# Nanobody substitutions against holo-[acyl-carrier protein] synthase

Target, holo-[acyl-carrier protein] synthase: MADGLQTVKNWILDRHPERDDIAPDLDLIENRLIDSLSFVEFVFLLEQESGTAIQMETLEVESIRTLGAIEQHFFKAPAEVQA

Starting nanobody, numbered sequentially along the chain: EVQLVESGGGVVQPGGSLRLSCAASGFTLSDVAMYWYRQAAGIERELIASILLPGLTLYVKSVKGRFTISRDNSENTMYLQMNSLRAEDTGLYYCAKSAEGDTSLAGLTPKYIDYWGQGTLVTVSS

This is the structural model for those sequences.
Amino acid sequence: MADGLQTVKNWILDRHPERDDIAPDLDLIENRLIDSLSFVEFVFLLEQESGTAIQMETLEVESIRTLGAIEQHFFKAPAEVQA
Amino acid sequence: EVQLVESGGGVVQPGGSLRLSCAASGFTLSDVAMYWYRQAAGIERELIASILLPGLTLYVKSVKGRFTISRDNSENTMYLQMNSLRAEDTGLYYCAKSAEGDTSLAGLTPKYIDYWGQGTLVTVSS
């Protein structure tokens, strides 16, 4: 879980050398940390690290707005085990 | 001078279709990310669809499979084809642009939109 999320975080940081960390609630979209030119690569990385198939056409913008949202939507257990 | 002029709005019954147009002038439409937003009465503007550089389209869940964003670069015009319209689709529809050369996703948030059109009204009612 944390390893896959850390890999996604590092991918973003590698493209933004002016920034040394990203808080879980920092808006990645408003802060221009996700680029439309590399968006396909970003989605592919999410698929690889989460083990979740992602359809670009159905991707909810809010699911990628923060690292916290990414963790919640892609790296928490997909089958929420409640009683 | 930048202008965005929406047209094609009107009154339609549920299940009907409309095609909206956004004629752009003062910039080359293919050089910027473009967006459709809508606003129902008493509600903030909401993103519907976008066509991002280098041509990537994204849709919000509520319109996916029903609406199609497209553009015609020779006419410098963006379109929104709206099918299977519902009462909840009623609202004022805006086209919008990012700044030239902006490859970020910031325009998916209305506060970072560079320029808004005046809007075209869509009413879905029986």
């Amino acid at each position: 879980m944390a390893d896959g999320l850390q890999t996604v975080k590092n991918w973003i940081l590698d493209r933004h050398p002016e920034r040394d960390d990203i808080a879980p609630d920092l808006d990645l979209i408003e802060n221009r940390l996700i680029d439309s030119l590399s968006f396909v690569e970003f989605v592919f990385l999410l698929e690889q690290e989460s083990g979740t198939a992602i359809q670009m056409e159905t991707l909810e913008v809010e699911s990628i707005r923060t690292l916290g949202a990414i963790e919640q939507h892609f790296f928490k257990a997909p089958a929420e085990v409640q009683a | 001078e930048v202008q965005l002029v929406e047209s094609g709005g009107g009154v339609v019954q549920p299940g009907g279709s409309l095609r909206l147009s956004c004629a752009a002038s003062g910039f080359t439409l293919s050089d910027v990310a473009m967006y459709w937003y809508r606003q129902a009465a008493g509600i903030e503007r909401e993103l519907i669809a976008s066509i991002l550089l280098p041509g990537l389209t994204l849709y919000v869940k509520s319109v996916k499979g029903r609406f199609t964003i497209s553009r015609d670069n020779s006419e410098n015009t963006m379109y929104l084809q709206m099918n299977s319209l519902r009462a909840e689709d009623t609202g004022l529809y805006y086209c919008a642009k990012s700044a030239e050369g902006d490859t970020s996703l910031a325009g998916l948030t209305p506060k970072y939109i560079d320029y808004w059109g005046q809007g075209t009204l869509v009413t879905v009612s029986s």

All structures and binding outcomes here are computed predictions, not measurements.

## Ala33Asn

Problem: Does the Ala33Asn design retain less affinity than the starting nanobody?

Solution: No, predicted affinity is about the same. In CDR1, Ala33 has no steady target contact, and asparagine only grazes target Ser36. The starting nanobody remains the current lead.

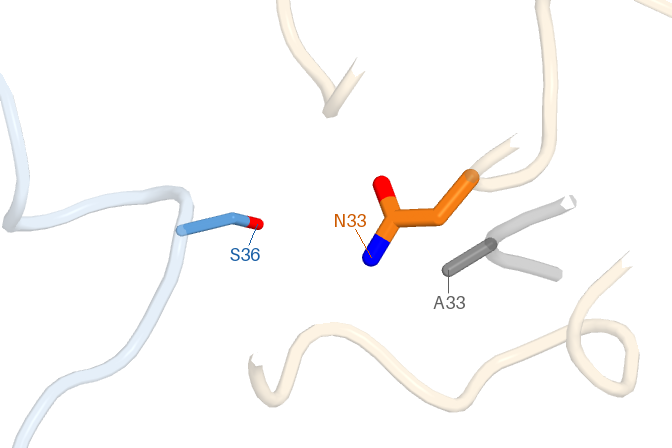
Ala33Asn and target Ser36, with the old side chain gray, the new one orange and the target blue. Dashes in these pictures mark polar contacts in a single prediction; the description keeps to bonds found in a majority of the models.

## Leu56Tyr+Asp102Leu+Thr103Arg

Problem: Characterise the binding outcome of Leu56Tyr+Asp102Leu+Thr103Arg.

Solution: Predicted binding is impaired. In the current lead, CDR2 Leu56 contacts target Phe39 and Met56, and CDR3 Asp102 brushes target Arg32. Neighbouring Thr103 hydrogen-bonds to target Asp35 and Ser36 and rests against Leu37. Arginine may crowd that site, but the design cannot be placed reliably.

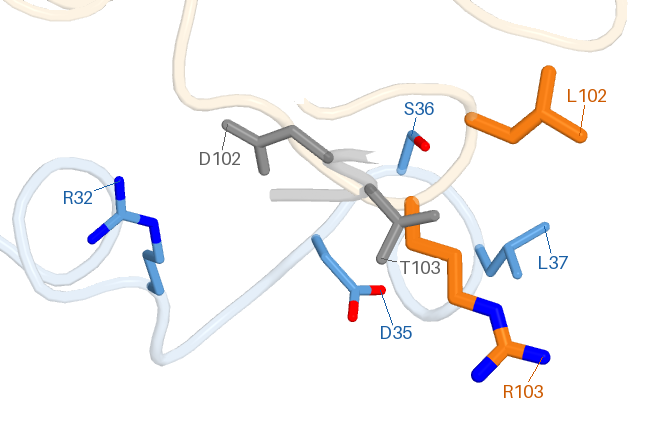
Thr103Arg+Asp102Leu with target Arg32, Asp35, Ser36 and Leu37.

## Ala106Ile

Problem: Should I worry that Ala106Ile might wreck binding?

Solution: No, it is predicted to leave binding much as it is. This CDR3 position trades packing against target Arg32 for glancing contact with Ile29 and Glu30. Binder Tyr112 gains a hydrogen bond to target Glu30, while binder Leu105 and Thr109 lose some packing. These shifts may cancel, and the substitution is not kept.

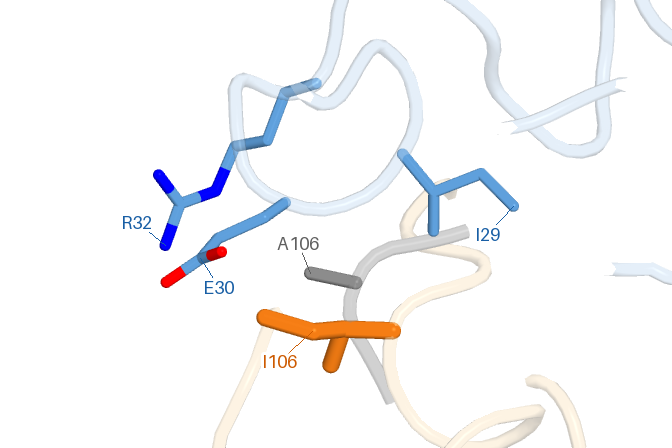
Ala106Ile with target Ile29, Glu30 and Arg32.

## Thr103Val+Ser104Arg

Problem: Does Thr103Val+Ser104Arg retain less affinity than the current lead?

Solution: Yes, it is predicted to retain less. Valine lacks the hydroxyl that Thr103 offers target Asp35, and arginine brings positive charge where Ser104 meets target Arg32. Either could hurt, though no dependable structure shows how.

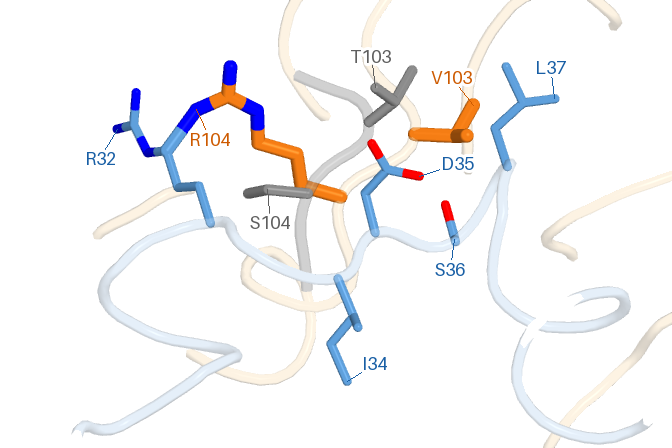
Thr103Val+Ser104Arg with target Arg32 and Ile34 through Leu37.

## Leu53Tyr+Ser104Tyr+Tyr112Arg

Problem: Characterise the binding outcome of Leu53Tyr+Ser104Tyr+Tyr112Arg.

Solution: Modelled binding is weaker. Beforehand, CDR2 Leu53 makes a backbone hydrogen bond to target Ser36, while CDR3 Ser104 and Tyr112 contact target Arg32 and Glu30, respectively. The new arrangement is uncertain, so contacts do not explain the loss.

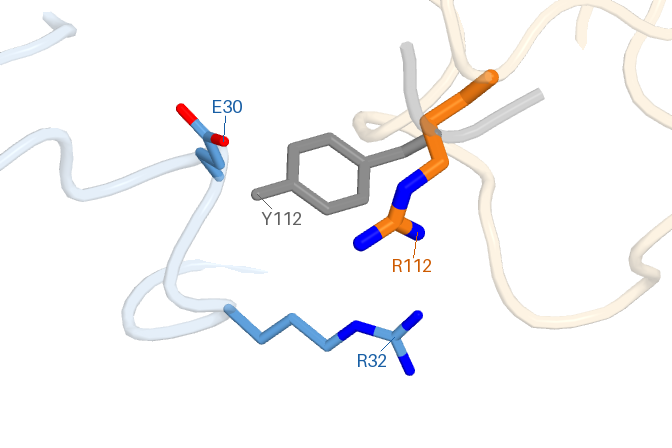
Tyr112Arg with target Glu30 and Arg32.

## Thr103Lys+Lys111Asn

Problem: I'm worried Thr103Lys+Lys111Asn might wreck binding. Should I be?

Solution: Yes, binding is predicted to worsen. Lysine may be too long to replace Thr103 beside target Asp35, despite its complementary charge. Replacing CDR3 Lys111 also removes a positive charge that skims target Glu30. Without a trustworthy pose, both explanations are tentative.

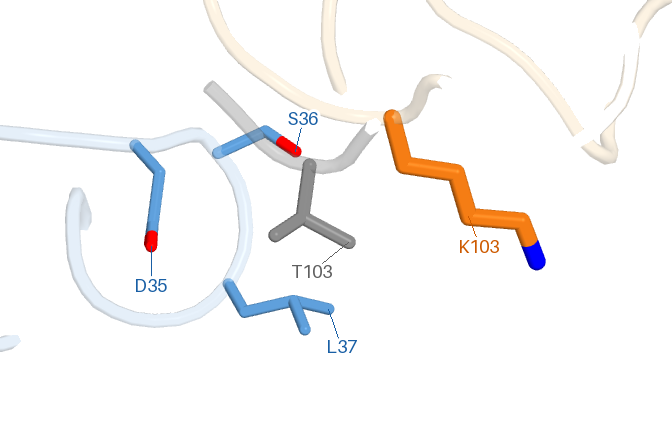
Thr103Lys with target Asp35, Ser36 and Leu37.

## Asp31Ser+Gly107Phe+Ile113Val

Problem: Does Asp31Ser+Gly107Phe+Ile113Val hold less affinity than the current lead?

Solution: No, computed affinity is about the same. Binder positions 31 (CDR1) and 113 (CDR3) make no lasting contact before or after, and the new Phe107 only just reaches target Val61. Packing shifts elsewhere bring no apparent net benefit, so the current lead stays.

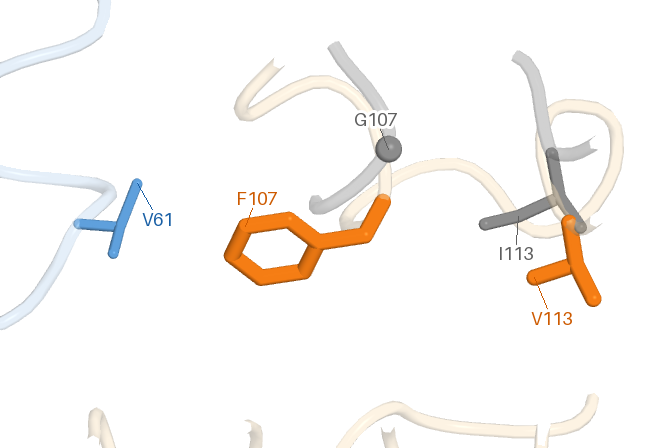
Gly107Phe+Ile113Val with target Val61.

## Asp102Glu+Leu105Val+Leu108Ile

Problem: Characterise the binding outcome of Asp102Glu+Leu105Val+Leu108Ile.

Solution: Predicted binding is impaired. In the current lead's CDR3, Asp102 hardly engages the target, but Leu105 nestles among target Ile29, Ile34, Ser36 and Phe39, and Leu108 meets target Ile29 and Val61. Beta-branched replacements may fit this largely hydrophobic surface poorly, although their placement is unresolved.

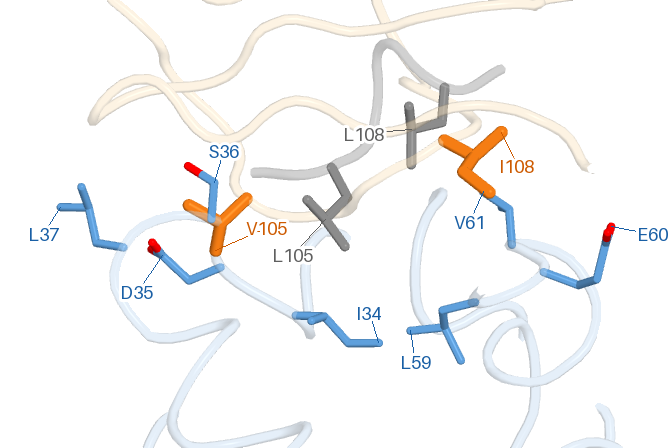
Leu105Val+Leu108Ile laid onto the current lead's pose, with target Ile34 through Leu37 and Leu59 through Val61.

## Leu52Val+Thr103Ala

Problem: Should I worry that Leu52Val+Thr103Ala might spoil binding?

Solution: No, it is predicted to enhance binding. CDR2 Val52 contacts target Ser36 as leucine did. Ala103 keeps the backbone hydrogen bonds to target Ser36 but gives up Asp35 and Leu37. Elsewhere, binder Thr57 gains a backbone bond with target Leu59 and binder Val60 meets target Glu62, while binder Leu105 leaves target Ile29. The gain may reflect this reseating, and neither substitution can take sole credit. This becomes the current lead.

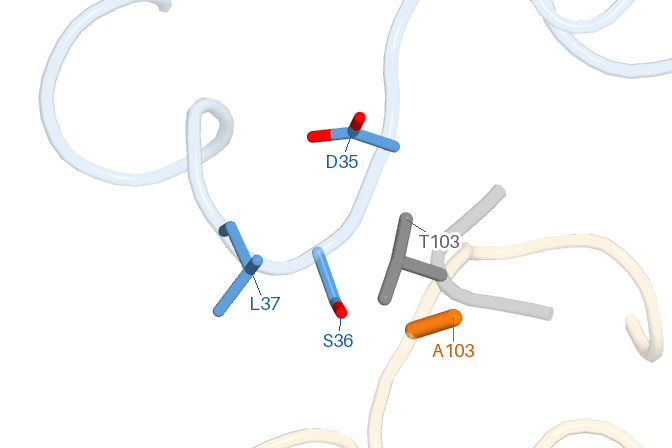
Thr103Ala with target Asp35, Ser36 and Leu37.

## Ala33Asn+Ala103Thr+Thr109Leu

Problem: Does Ala33Asn+Ala103Thr+Thr109Leu retain less affinity than the current lead?

Solution: No, it is predicted to hold more. Restored Thr103 regains target Asp35 and Leu37, while Asn33 again only grazes target Ser36. Where CDR3 Thr109 touched target Glu30, leucine spans Ile29, Glu30 and Arg65, plausibly burying more nonpolar surface. Binder Leu53, Pro54 and Tyr59 gain contacts as Leu47 and Thr57 lose some. Their contributions cannot be separated, and all three substitutions carry forward.

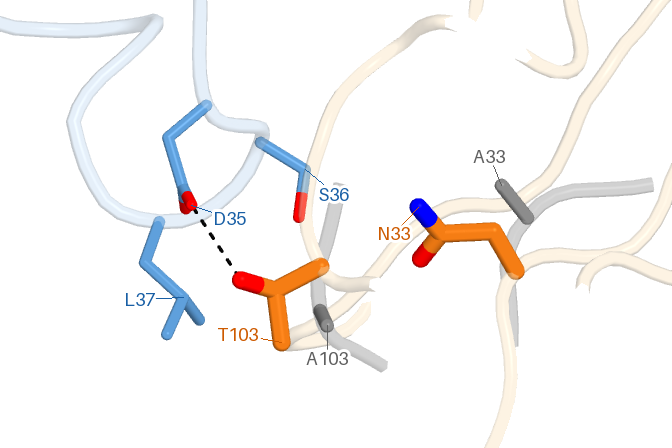
Ala103Thr+Ala33Asn with target Asp35, Ser36 and Leu37.

## Thr103Ile+Ala106Gly

Problem: Characterise the binding outcome of Thr103Ile+Ala106Gly.

Solution: Predicted binding is severely impaired. Isoleucine cannot reproduce Thr103's side-chain hydrogen bond to target Asp35. Glycine removes the methyl group resting on target Arg32 and may loosen CDR3. No reliable pose is available to check either idea.

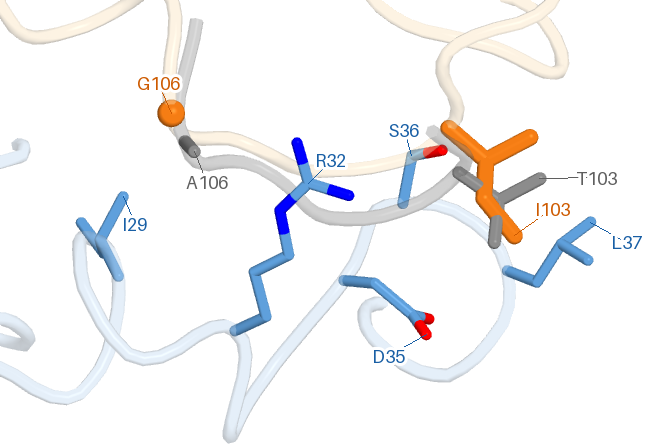
Thr103Ile+Ala106Gly with target Ile29, Arg32 and Asp35 through Leu37.

## Tyr112Leu

Problem: I'm worried Tyr112Leu might wreck binding. Should I be?

Solution: No, binding is expected to improve. Leucine loses tyrosine's hydrogen bond to target Glu30 but still lies against that residue, and binder Lys111 now packs there too. The smaller side chain may let this end of CDR3 settle more snugly. This becomes the current lead.

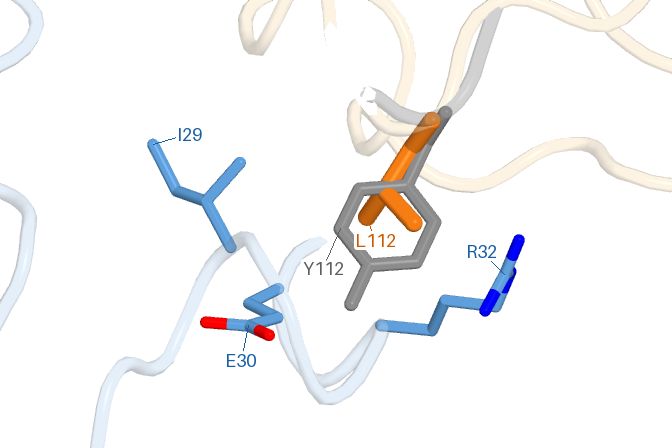
Tyr112Leu with target Ile29, Glu30 and Arg32.

## Leu58Tyr+Ala106Tyr

Problem: Does Leu58Tyr+Ala106Tyr keep less affinity than the current lead?

Solution: Yes, predicted affinity is far lower. CDR2 Leu58 normally sits against target Phe39 and Leu59, and Ala106 against target Arg32. Bulky rings could overfill either site, but the design's binding geometry is uncertain.

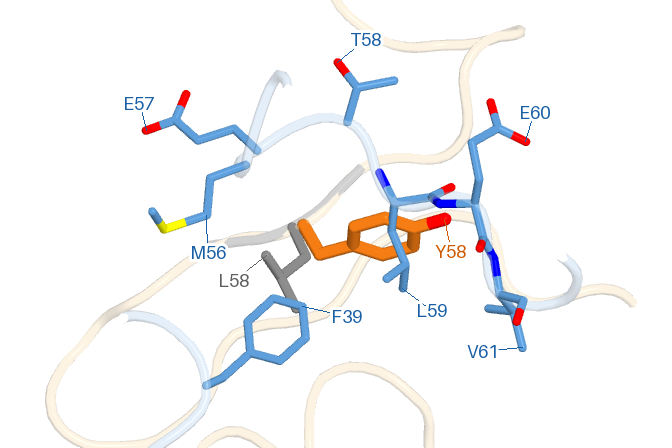
Leu58Tyr laid onto the current lead's pose, with target Phe39 and Met56 through Val61.

## Leu109Ser

Problem: Characterise the binding outcome of Leu109Ser.

Solution: Modelled binding is greatly impaired. Serine touches and hydrogen-bonds to target Glu30 but loses leucine's reach to Ile29 and Arg65. Binder Leu53, Pro54 and Tyr59 also lose contacts. A new hydrogen bond apparently cannot replace broad packing here.

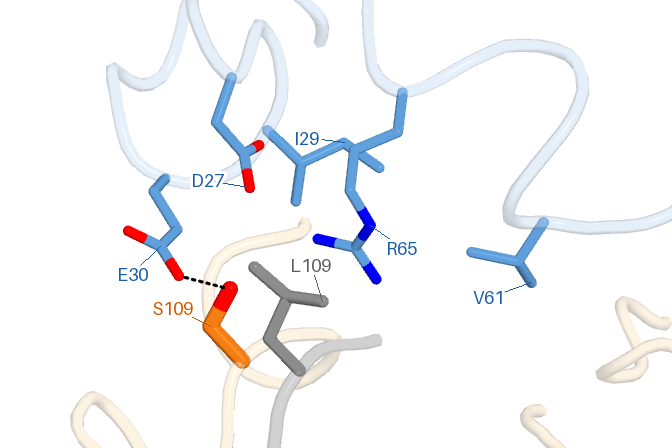
Leu109Ser with target Asp27, Ile29, Glu30, Val61 and Arg65.

## Thr103Tyr+Leu109Ala

Problem: Should I worry that Thr103Tyr+Leu109Ala might ruin binding?

Solution: Yes, binding is predicted to worsen sharply. Tyr103 holds on to target Ser36 and Leu37 but loses the hydrogen bond to Asp35, while Ala109 retains only target Glu30. The salt bridge to target Arg32 passes from binder Asp102 to Glu100. Given the serine result, shrinking position 109 could explain much of the loss.

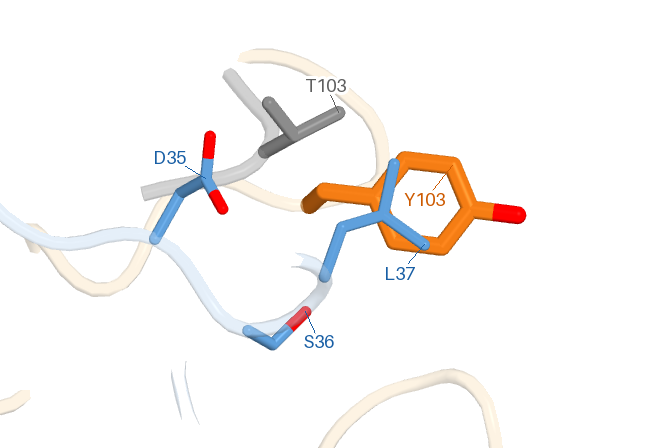
Thr103Tyr with target Asp35, Ser36 and Leu37.

## Val52Asn+Lys111Phe

Problem: Does Val52Asn+Lys111Phe retain less affinity than the current lead?

Solution: Yes, computed affinity is much lower. Asparagine puts a polar group where Val52 meets target Ser36, and phenylalanine cannot form the salt bridge that Lys111 now makes with target Glu30. Either may matter, as the complex cannot be modelled with confidence.

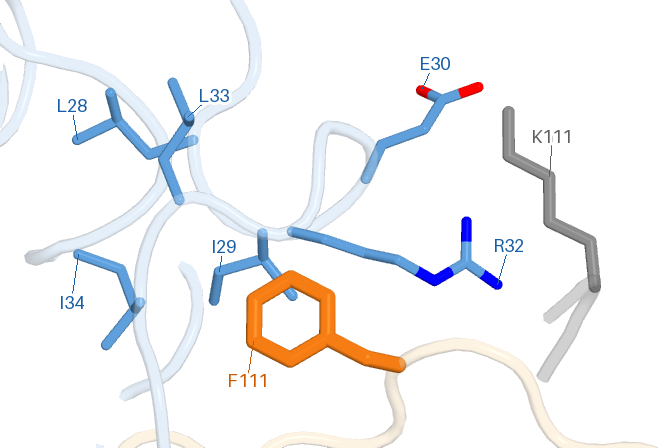
Lys111Phe laid onto the current lead's pose, with target residues including Ile29, Glu30 and Arg32.

## Thr103Asn

Problem: Characterise the binding outcome of Thr103Asn.

Solution: Predicted binding is strongly impaired. Asparagine keeps the backbone bonds to target Ser36 and the contact with Leu37, but touches Asp35 without hydrogen-bonding. Binder Ser104 leaves target Arg32, whose salt bridge moves from binder Asp102 to Glu100, and binder Leu105 loses its backbone bond with target Ile34. Polarity alone seems insufficient at position 103, where shape may help position the loop.

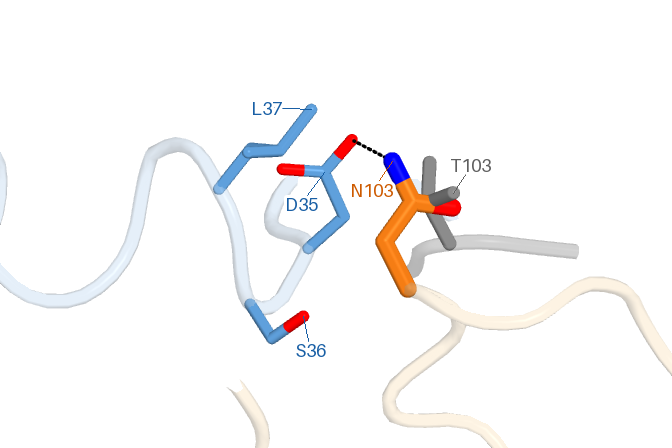
Thr103Asn with target Asp35, Ser36 and Leu37.

## Pro54Val+Ala106Lys+Leu112Asp

Problem: I'm worried Pro54Val+Ala106Lys+Leu112Asp might wreck binding. Should I be?

Solution: Yes, a large loss is predicted. Valine replaces the rigid CDR2 proline that rests on target Leu37. Lysine and aspartate introduce like charges where Ala106 and Leu112 contact target Arg32 and Glu30, respectively. Repulsion is plausible, though no credible pose confirms it.

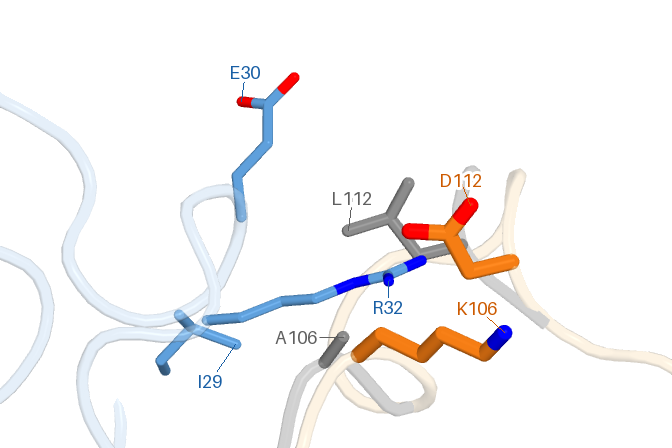
Ala106Lys+Leu112Asp with target Ile29, Glu30 and Arg32.

## Ala33Asn+Leu52Val+Thr109Leu+Tyr112Leu

The best design overall carries these four substitutions. It is predicted to bind far better than the starting nanobody, with moderate confidence in its modelled interface.

Final sequence: EVQLVESGGGVVQPGGSLRLSCAASGFTLSDVNMYWYRQAAGIERELIASIVLPGLTLYVKSVKGRFTISRDNSENTMYLQMNSLRAEDTGLYYCAKSAEGDTSLAGLLPKLIDYWGQGTLVTVSS

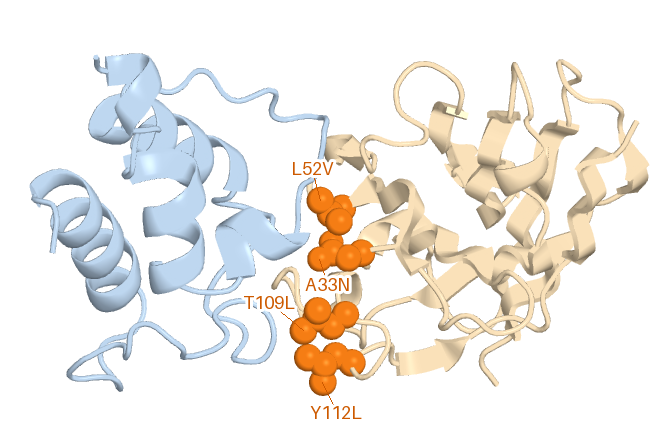
The final complex, with the target pale blue, the binder pale orange and side chains that differ from the start as orange spheres.

## What this target wants from a binder

The predictions favor an interface carried by CDR3 and supported by CDR2. Single substitutions give the clearest preferences. At binder position 103, threonine beats asparagine, apparently by hydrogen-bonding to target Asp35 while fitting against Ser36 and Leu37, although alanine also appears in an improved design. At 109, leucine spanning target Ile29, Glu30 and Arg65 beats serine. At 112, leucine beats tyrosine beside target Glu30.

Combined substitutions give weaker evidence for keeping the binder's aliphatic Leu56, Leu58, Leu105 and Leu108 over the patch formed by target Ile34, Phe39, Leu59 and Val61, and its compact Val52 and Pro54 against target Ser36 and Leu37. The final model also pairs opposite charges: binder Asp102 with target Arg32, and binder Lys111 with target Glu30.

The predictions argue against side chains larger than threonine at 103 and small ones at 109. More tentatively, they disfavor positive charge facing target Arg32, negative charge facing target Glu30, and aromatic rings in place of the CDR2 leucines. Substitutions that merely graze the target bring no predicted gain on their own.